# Sequence edits in a nanobody against RelE

The target is the bacterial addiction module toxin RelE.

Target sequence: MDYNFWFRAPRREGHRDLCRLDGSVRLRVLKALDKIAANPRPSSGSEPGYGKPLGNSGGTNLTGLFKVKLKRDGVRIVYKLEERDGVMLVIVIGMRTDDEVYREAARRKRAHGM

Starting nanobody, numbered sequentially along the chain: EVQLVESGGGLVQPGGSLRLSCAASRFTDSIAFMYWVRQAPGKGLEWVSEIDLRSGTTKYPDSVKGRFTISRDNAKNTLYLQMNSLRPEDTAVYYCAAFEGKPRGEFIRPTLYRGQGTLVTVSS

This is the structural model for those sequences.
Amino acid sequence: MDYNFWFRAPRREGHRDLCRLDGSVRLRVLKALDKIAANPRPSSGSEPGYGKPLGNSGGTNLTGLFKVKLKRDGVRIVYKLEERDGVMLVIVIGMRTDDEVYREAARRKRAHGM
Amino acid sequence: EVQLVESGGGLVQPGGSLRLSCAASRFTDSIAFMYWVRQAPGKGLEWVSEIDLRSGTTKYPDSVKGRFTISRDNAKNTLYLQMNSLRPEDTAVYYCAAFEGKPRGEFIRPTLYRGQGTLVTVSS
């Protein structure tokens, strides 16, 4: 099943993250999101994939989420895959440290009942 | 869907000026930003200007800051780029683009629309 990326409409936190980026970075992130959505799972055998699965770390439960780091811009993207509908739900986009991004992802995961 | 049509490109001498226009089929509340981007021969797309349609805030990269000005006319659904003190390295196809975050139920799918472009050549 092919995926498309989406943000949640209530509170719009992920969409706001995208809008806060500097214009050139935002354009590159939009292009990257389309590429990630085409192959959002980890690489498997000869199949390409961008996502790294997350798990429990230091009291934060990120199980079921994936991360991609865009090294050029220092941007981290955290998302969830909703397999039934082909939705790659973008939870956090940030130019923050891994720890800051993971903490925010966990907060948003709890806030949205994920 | 947002349709964008650029105009105003042409040949200009170094130090000259041009004003580009971008006619949009609609300016809706779901369009958050509009842009000018350019592509020089053999190069990738380069962001040139941004306007936040809510706040009116404008942004520019250092390469054009002070020389280029983005603006819009809401009554005409038109975006402009005033280009002054043009240099040969400004030669490119210039595209207007719009970033729309339209809600669809409980989700938002951002979309970037882009026009067909208008050629600007800066040469003696």
């Amino acid at each position: 099943m092919d995926y498309n990326f989406w943000f949640r409409a209530p509170r719009r936190e992920g969409h706001r993250d995208l809008c806060r980026l500097d214009g050139s970075v935002r354009l590159r992130v939009l292009k990257a999101l389309d590429k990630i959505a085409a192959n959002p799972r980890p690489s498997s055998g000869s199949e390409p994939g961008y996502g790294k699965p997350l798990g429990n770390s230091g009291g934060t439960n990120l199980t079921g989420l994936f991360k991609v780091k865009l090294k050029r811009d220092g941007v981290r993207i955290v998302y969830k895959l909703e397999e039934r509908d082909g939705v790659m739900l973008v939870i956090v986009i940030g130019m923050r440290t891994d720890d800051e991004v993971y903490r925010e992802a966990a907060r948003r995961k709890r806030a949205h009942g994920m | 869907e947002v349709q964008l049509v650029e105009s105003g490109g042409g040949l200009v001498q170094p130090g000259g000026s041009l004003r580009l226009s971008c006619a949009a089929s609609r300016f809706t509340d779901s369009i958050a930003f509009m842009y000018w981007v350019r592509q020089a021969p053999g190069k990738g797309l380069e962001w040139v200007s941004e306007i936040d349609l809510r706040s009116g805030t404008t942004k520019y990269p250092d390469s054009v800051k002070g020389r280029f000005t983005i603006s819009r006319d809401n009554a005409k659904n038109t975006l402009y780029l005033q280009m002054n003190s043009l240099r040969p390295e400004d030669t490119a196809v210039y595209y207007c683009a719009a970033f729309e975050g339209k809600p669809r139920g409980e989700f938002i799918r951002p979309t970037l629309y882009r026009g067909q472009g208008t050629l600007v050549t800066v040469s003696s």

All structures and effects of edits described here are computed predictions, not measurements.

## 1. K59N/P103Y/E106Y

The K59N/P103Y/E106Y variant, modelled in complex with the target, is seemingly a weaker binder than the starting nanobody. Before the edits, K59 in the binder's CDR2 loop only grazes target D22. In CDR3, P103 lies at the edge of target R12, and E106 makes a backbone-to-backbone hydrogen bond with target A9. The variant cannot be placed reliably on the target, and no single edit can be blamed. The starting nanobody remains the parent sequence, the best design so far on which the next variant is built.

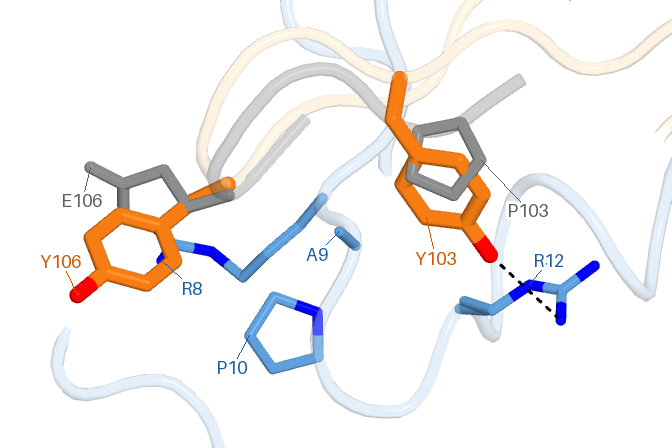
The E106Y and P103Y edits, with old side chains in gray, new ones in orange, and target R8, A9, P10 and R12 in blue. Throughout, dashed lines are the polar contacts of just the one model drawn; the description keeps to bonds found in a majority of the models.

## 2. E106Y

Predicted binding to the target, given E106Y alone, stays level. Tyrosine keeps the hydrogen bond with target A9, which uses only main-chain atoms. The loss in variant 1 therefore probably involves K59N, P103Y or the combination of edits. The parent sequence keeps E106.

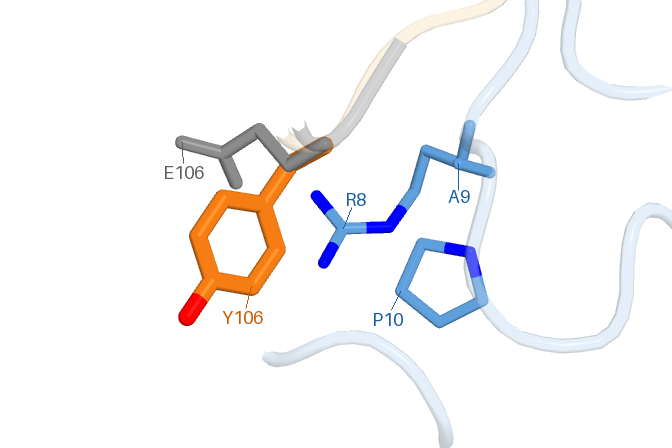
The E106Y edit beside target R8, A9 and P10.

## 3. G105S

Variant G105S is predicted to bind more loosely than the parent sequence. G105 in CDR3 makes only marginal contact with target A9, yet with serine the model finds no dependable binding position. Glycine permits backbone angles that other residues disfavor, so the loop may need it to hold its shape. The edit is dropped.

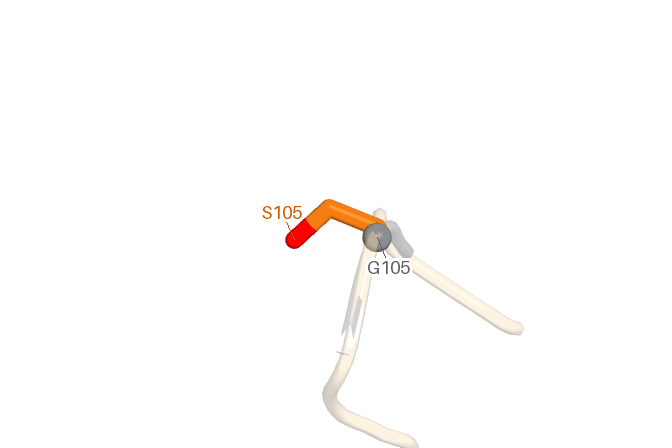
The G105S edit, with no target residue near enough to be drawn.

## 4. E106P

The E106P variant, modelled with the target, is seemingly no different as a binder. The backbone hydrogen bond with target A9 survives again: proline lacks an amide hydrogen, but its carbonyl can still accept a bond. As with tyrosine, the glutamate's charge appears dispensable. The parent sequence is unchanged.

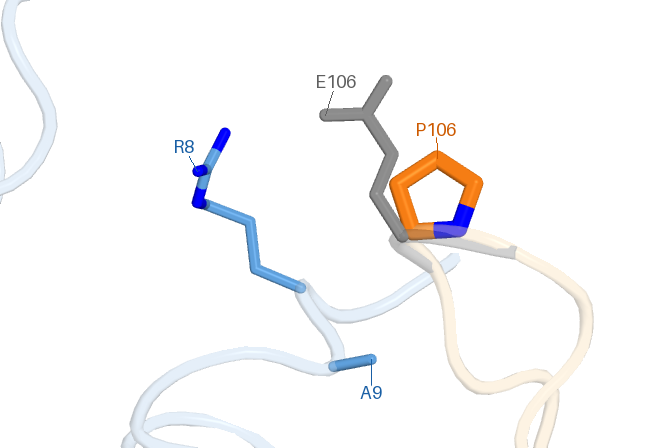
The E106P edit beside target R8 and A9.

## 5. Y35D

Given Y35D, computed binding holds steady. Y35 in CDR1 hydrogen bonds to target R26 and rests against target L27. Aspartate gives up that packing but forms a salt bridge with target R26, while binder framework residue W47 gains a backbone hydrogen bond to target S24. The gains and losses may roughly cancel, and Y35 is retained.

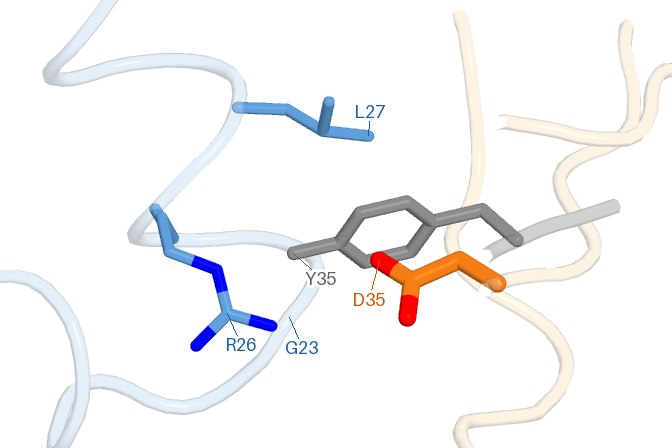
The Y35D edit with target G23, R26 and L27.

## 6. P103D

Variant P103D is expected to bind more tightly than the parent sequence. Proline scarcely reaches R12, on a target loop, whereas aspartate forms a salt bridge with it. Binder I108 also picks up contact with target R8. Giving a nearby arginine an oppositely charged partner is the likely source of the gain. P103D is carried forward.

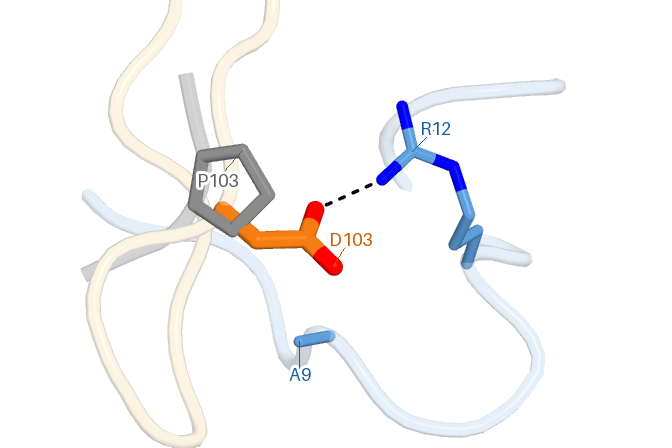
The P103D edit with target A9 and R12.

## 7. F107Y

In the modelled complex, the F107Y variant seems to bind about as well as the new parent sequence. Either ring at this CDR3 position lies against W6 and L89, both on target strands. The added hydroxyl makes no new contact here, and the edit is not adopted.

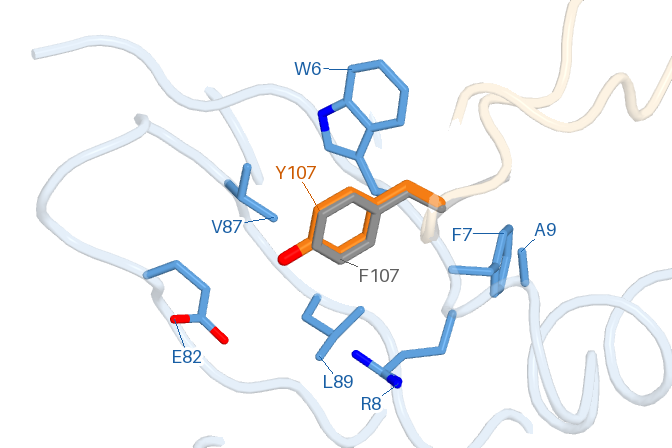
The F107Y edit among target W6, F7, R8, A9, E82, V87 and L89.

## 8. I108F

Predicted binding drops with I108F. I108 in CDR3 pairs its backbone with that of target F7 and fits its side chain among target R8, A9, R12 and H15. Phenylalanine keeps the hydrogen bond but trades contact with target R8 for F7, and binder P110 loses contact with target L18. The larger, flat ring may suit this site less well than a compact branched chain. I108 stays.

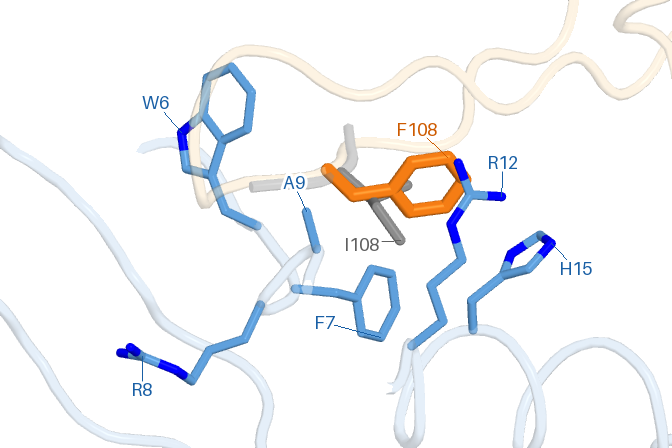
The I108F edit among target W6, F7, R8, A9, R12 and H15.

## 9. F33R

Variant F33R is predicted to bind far more loosely than the parent sequence. F33 in CDR1 lies against C19 and R26 on the target's helical surface, and with arginine no reliable complex emerges. The edit removes an aromatic face and would put a positive charge beside target R26, either of which could explain the loss. F33 is kept.

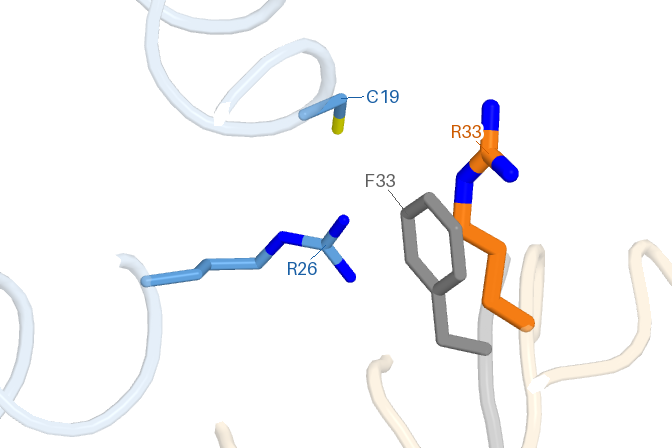
The F33R edit with target C19 and R26.

## 10. F107W

The F107W variant, as modelled, is seemingly neither a stronger nor a weaker binder. Tryptophan keeps the contacts with target W6 and L89 and extends to target R8 and V87, while binder F99 loses contact with target H15. Covering more surface at one position does not necessarily improve the whole interface. The parent sequence stands.

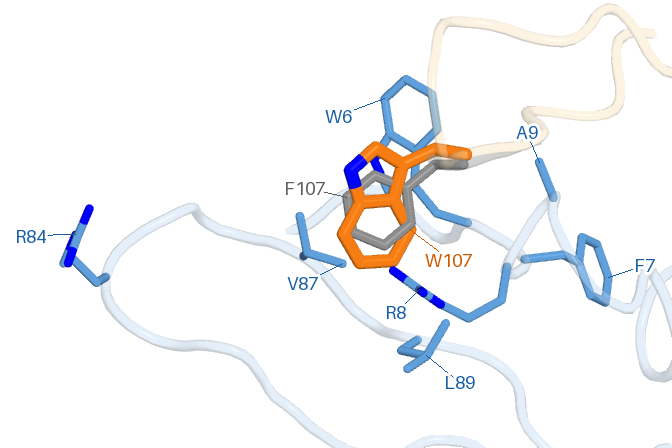
The F107W edit among target W6, F7, R8, A9, R84, V87 and L89.

## 11. F99L/G101F/F107Y

Given F99L/G101F/F107Y, predicted binding rises sharply. In the parent's CDR3, F99 contacts the target's helical residues H15, L18 and L30, while G101 only brushes target R12 and H15. Afterward, the smaller L99 touches target L30 alone, and the new F101 ring covers target H15, L18 and C19. Binder Y107 keeps target W6 and L89, adding contact with target R8 and a hydrogen bond to target E82. Binder P110 loses target L18.

Because F107Y alone is neutral, the gain plausibly comes from sharing the helical surface between two hydrophobic side chains, although the contributions are not separated. All three edits enter the parent sequence.

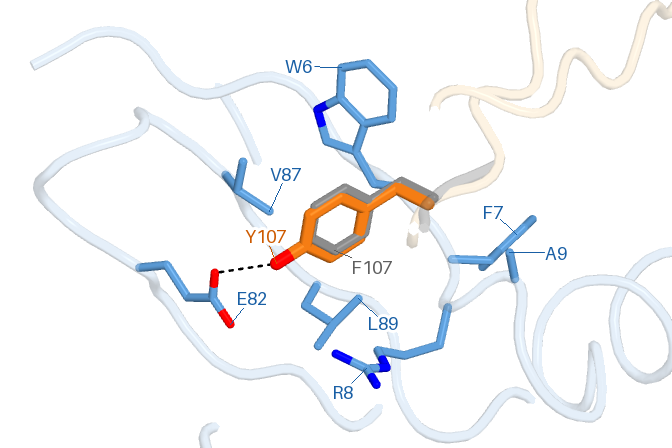
The F107Y edit of this variant among target W6, F7, R8, A9, E82, V87 and L89.

## 12. F33Y/Y107D/P110K

Variant F33Y/Y107D/P110K is computed to bind much more loosely than the parent sequence. In the parent, F33 meets target C19 and R26, Y107 meets target W6, R8, E82 and L89, and P110 sits against target F5 and F7. The variant has no trustworthy placement. Putting charges into two largely nonpolar contacts is a plausible cause, but the edits cannot be judged individually. None is kept.

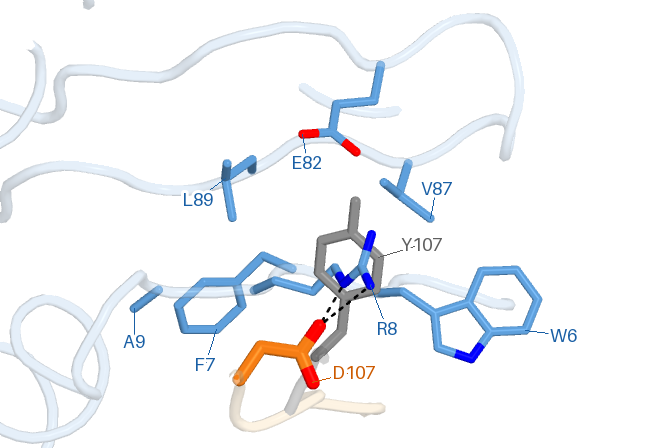
The Y107D edit among target W6, F7, R8, A9, E82, V87 and L89.

## 13. R104T

The R104T variant, modelled in complex with the target, is seemingly a stronger binder. R104 in CDR3 leans on target W6, whereas threonine has no consistent target contact. Binder P110 now reaches target W6, but binder Y107 and R109 lose hydrogen bonds to target E82 and N4, respectively, and binder I108 loses target R8. These contacts do not readily explain the improvement. R104T is carried forward.

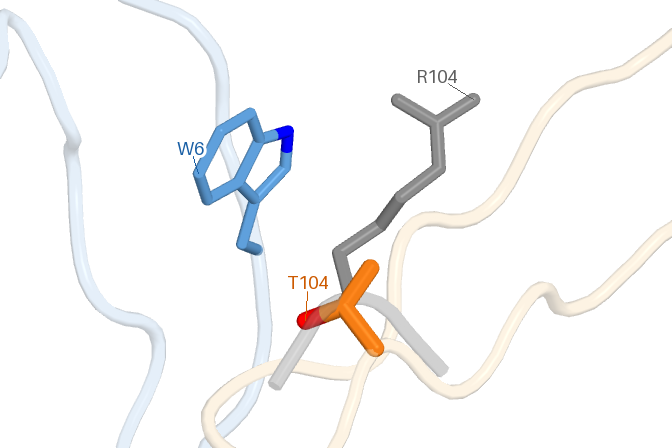
The R104T edit beside target W6.

## 14. I108M

With I108M, expected binding falls. Methionine keeps the backbone bond with target F7 and the contacts with target A9 and H15, but no longer packs against target F7 or R12. The salt bridge from binder D103 to target R12 also disappears, as does the contact of binder P110 with target W6. New contacts from binder Y107 to target R8, and from binder R109 to target N4 and F5, apparently do not compensate. Together with I108F, this suggests that isoleucine's shape matters beyond its hydrophobicity. I108 is retained.

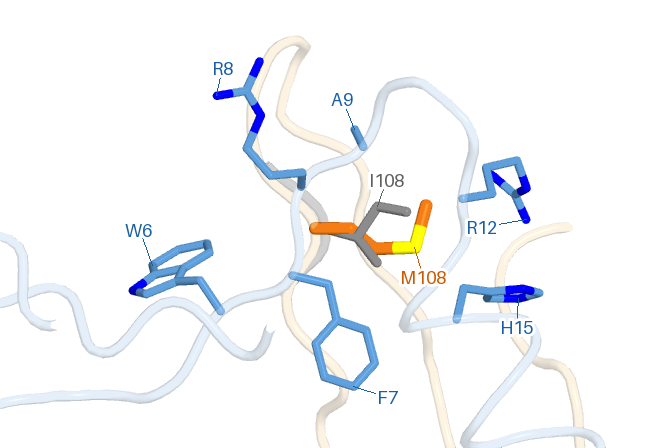
The I108M edit among target W6, F7, R8, A9, R12 and H15.

## 15. F101K

Variant F101K is predicted to be a far looser binder than the parent sequence. The ring's contacts with target H15, L18 and C19 vanish, and lysine brings a positive charge close to target R12. Neighboring contacts also shift, with binder I108 no longer packing against target F7. Lost hydrophobic contact and charge repulsion probably both contribute. F101 stays.

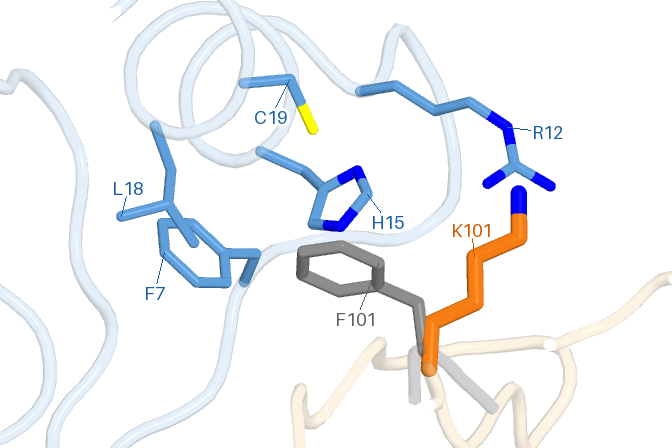
The F101K edit among target F7, R12, H15, L18 and C19.

## 16. E106D

The E106D variant, modelled with the target, appears to be a weaker binder. Aspartate keeps both the negative charge and the backbone hydrogen bond with target A9, so the contacts do not account for the loss. Tolerance of tyrosine and proline in an earlier parent sequence does not guarantee that even a conservative edit is harmless. E106 is kept.

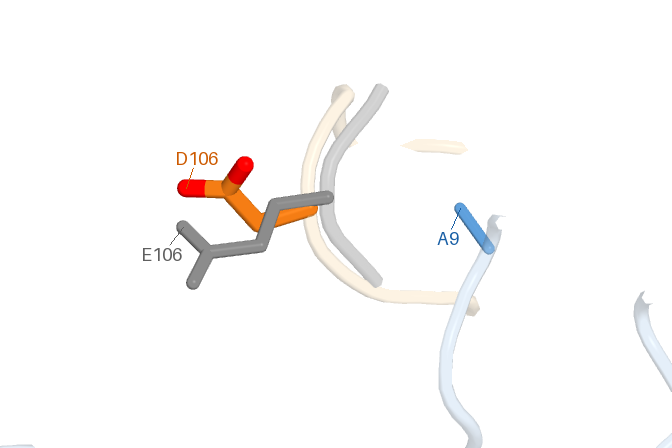
The E106D edit beside target A9.

## The resulting design and what the target favors

Variant 13 is the best design overall, differing from the start by F99L/G101F/P103D/R104T/F107Y. Its interface is modelled with confidence, and it is predicted to bind far better than the starting nanobody.

Final sequence: EVQLVESGGGLVQPGGSLRLSCAASRFTDSIAFMYWVRQAPGKGLEWVSEIDLRSGTTKYPDSVKGRFTISRDNAKNTLYLQMNSLRPEDTAVYYCAALEFKDTGEYIRPTLYRGQGTLVTVSS

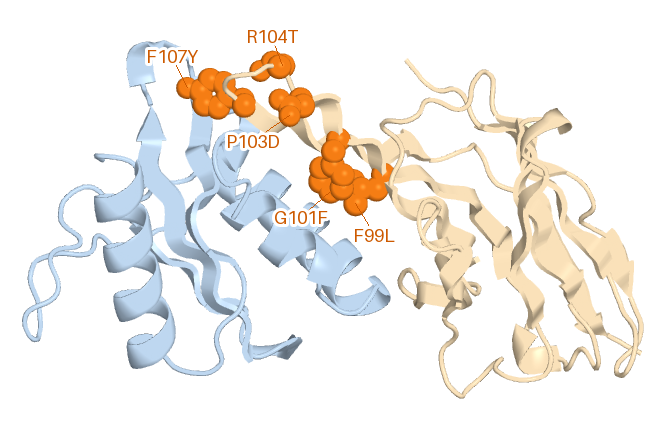
The whole final complex, with the target in pale blue, the binder in pale orange, and side chains that differ from the start as orange spheres.

The predictions favor hydrophobic cover for the target's helices: binder F101 on target H15, L18 and C19, binder F33 on target C19 and R26, and binder L99 and L112 on target L30 and L27, respectively. They also favor acidic partners for the target's arginines, with binder D103 at target R12. Binder E50, never varied, pairs similarly with target R26.

Along the target's first strand and the loop after it, binder positions 106 and 108 supply backbone hydrogen bonds, and binder P110 lies against target F5, W6 and F7. The models prefer isoleucine at binder position 108 and accept phenylalanine, tyrosine or tryptophan at 107. They also favor glycine at 105 and threonine over arginine at 104, although neither favored residue makes much direct contact.

The predictions argue against serine at binder position 105, aspartate at 106, and phenylalanine or methionine at 108. Among single edits, they argue most strongly against replacing the aromatic ring at 33 or 101 with a positive charge near the target's arginines.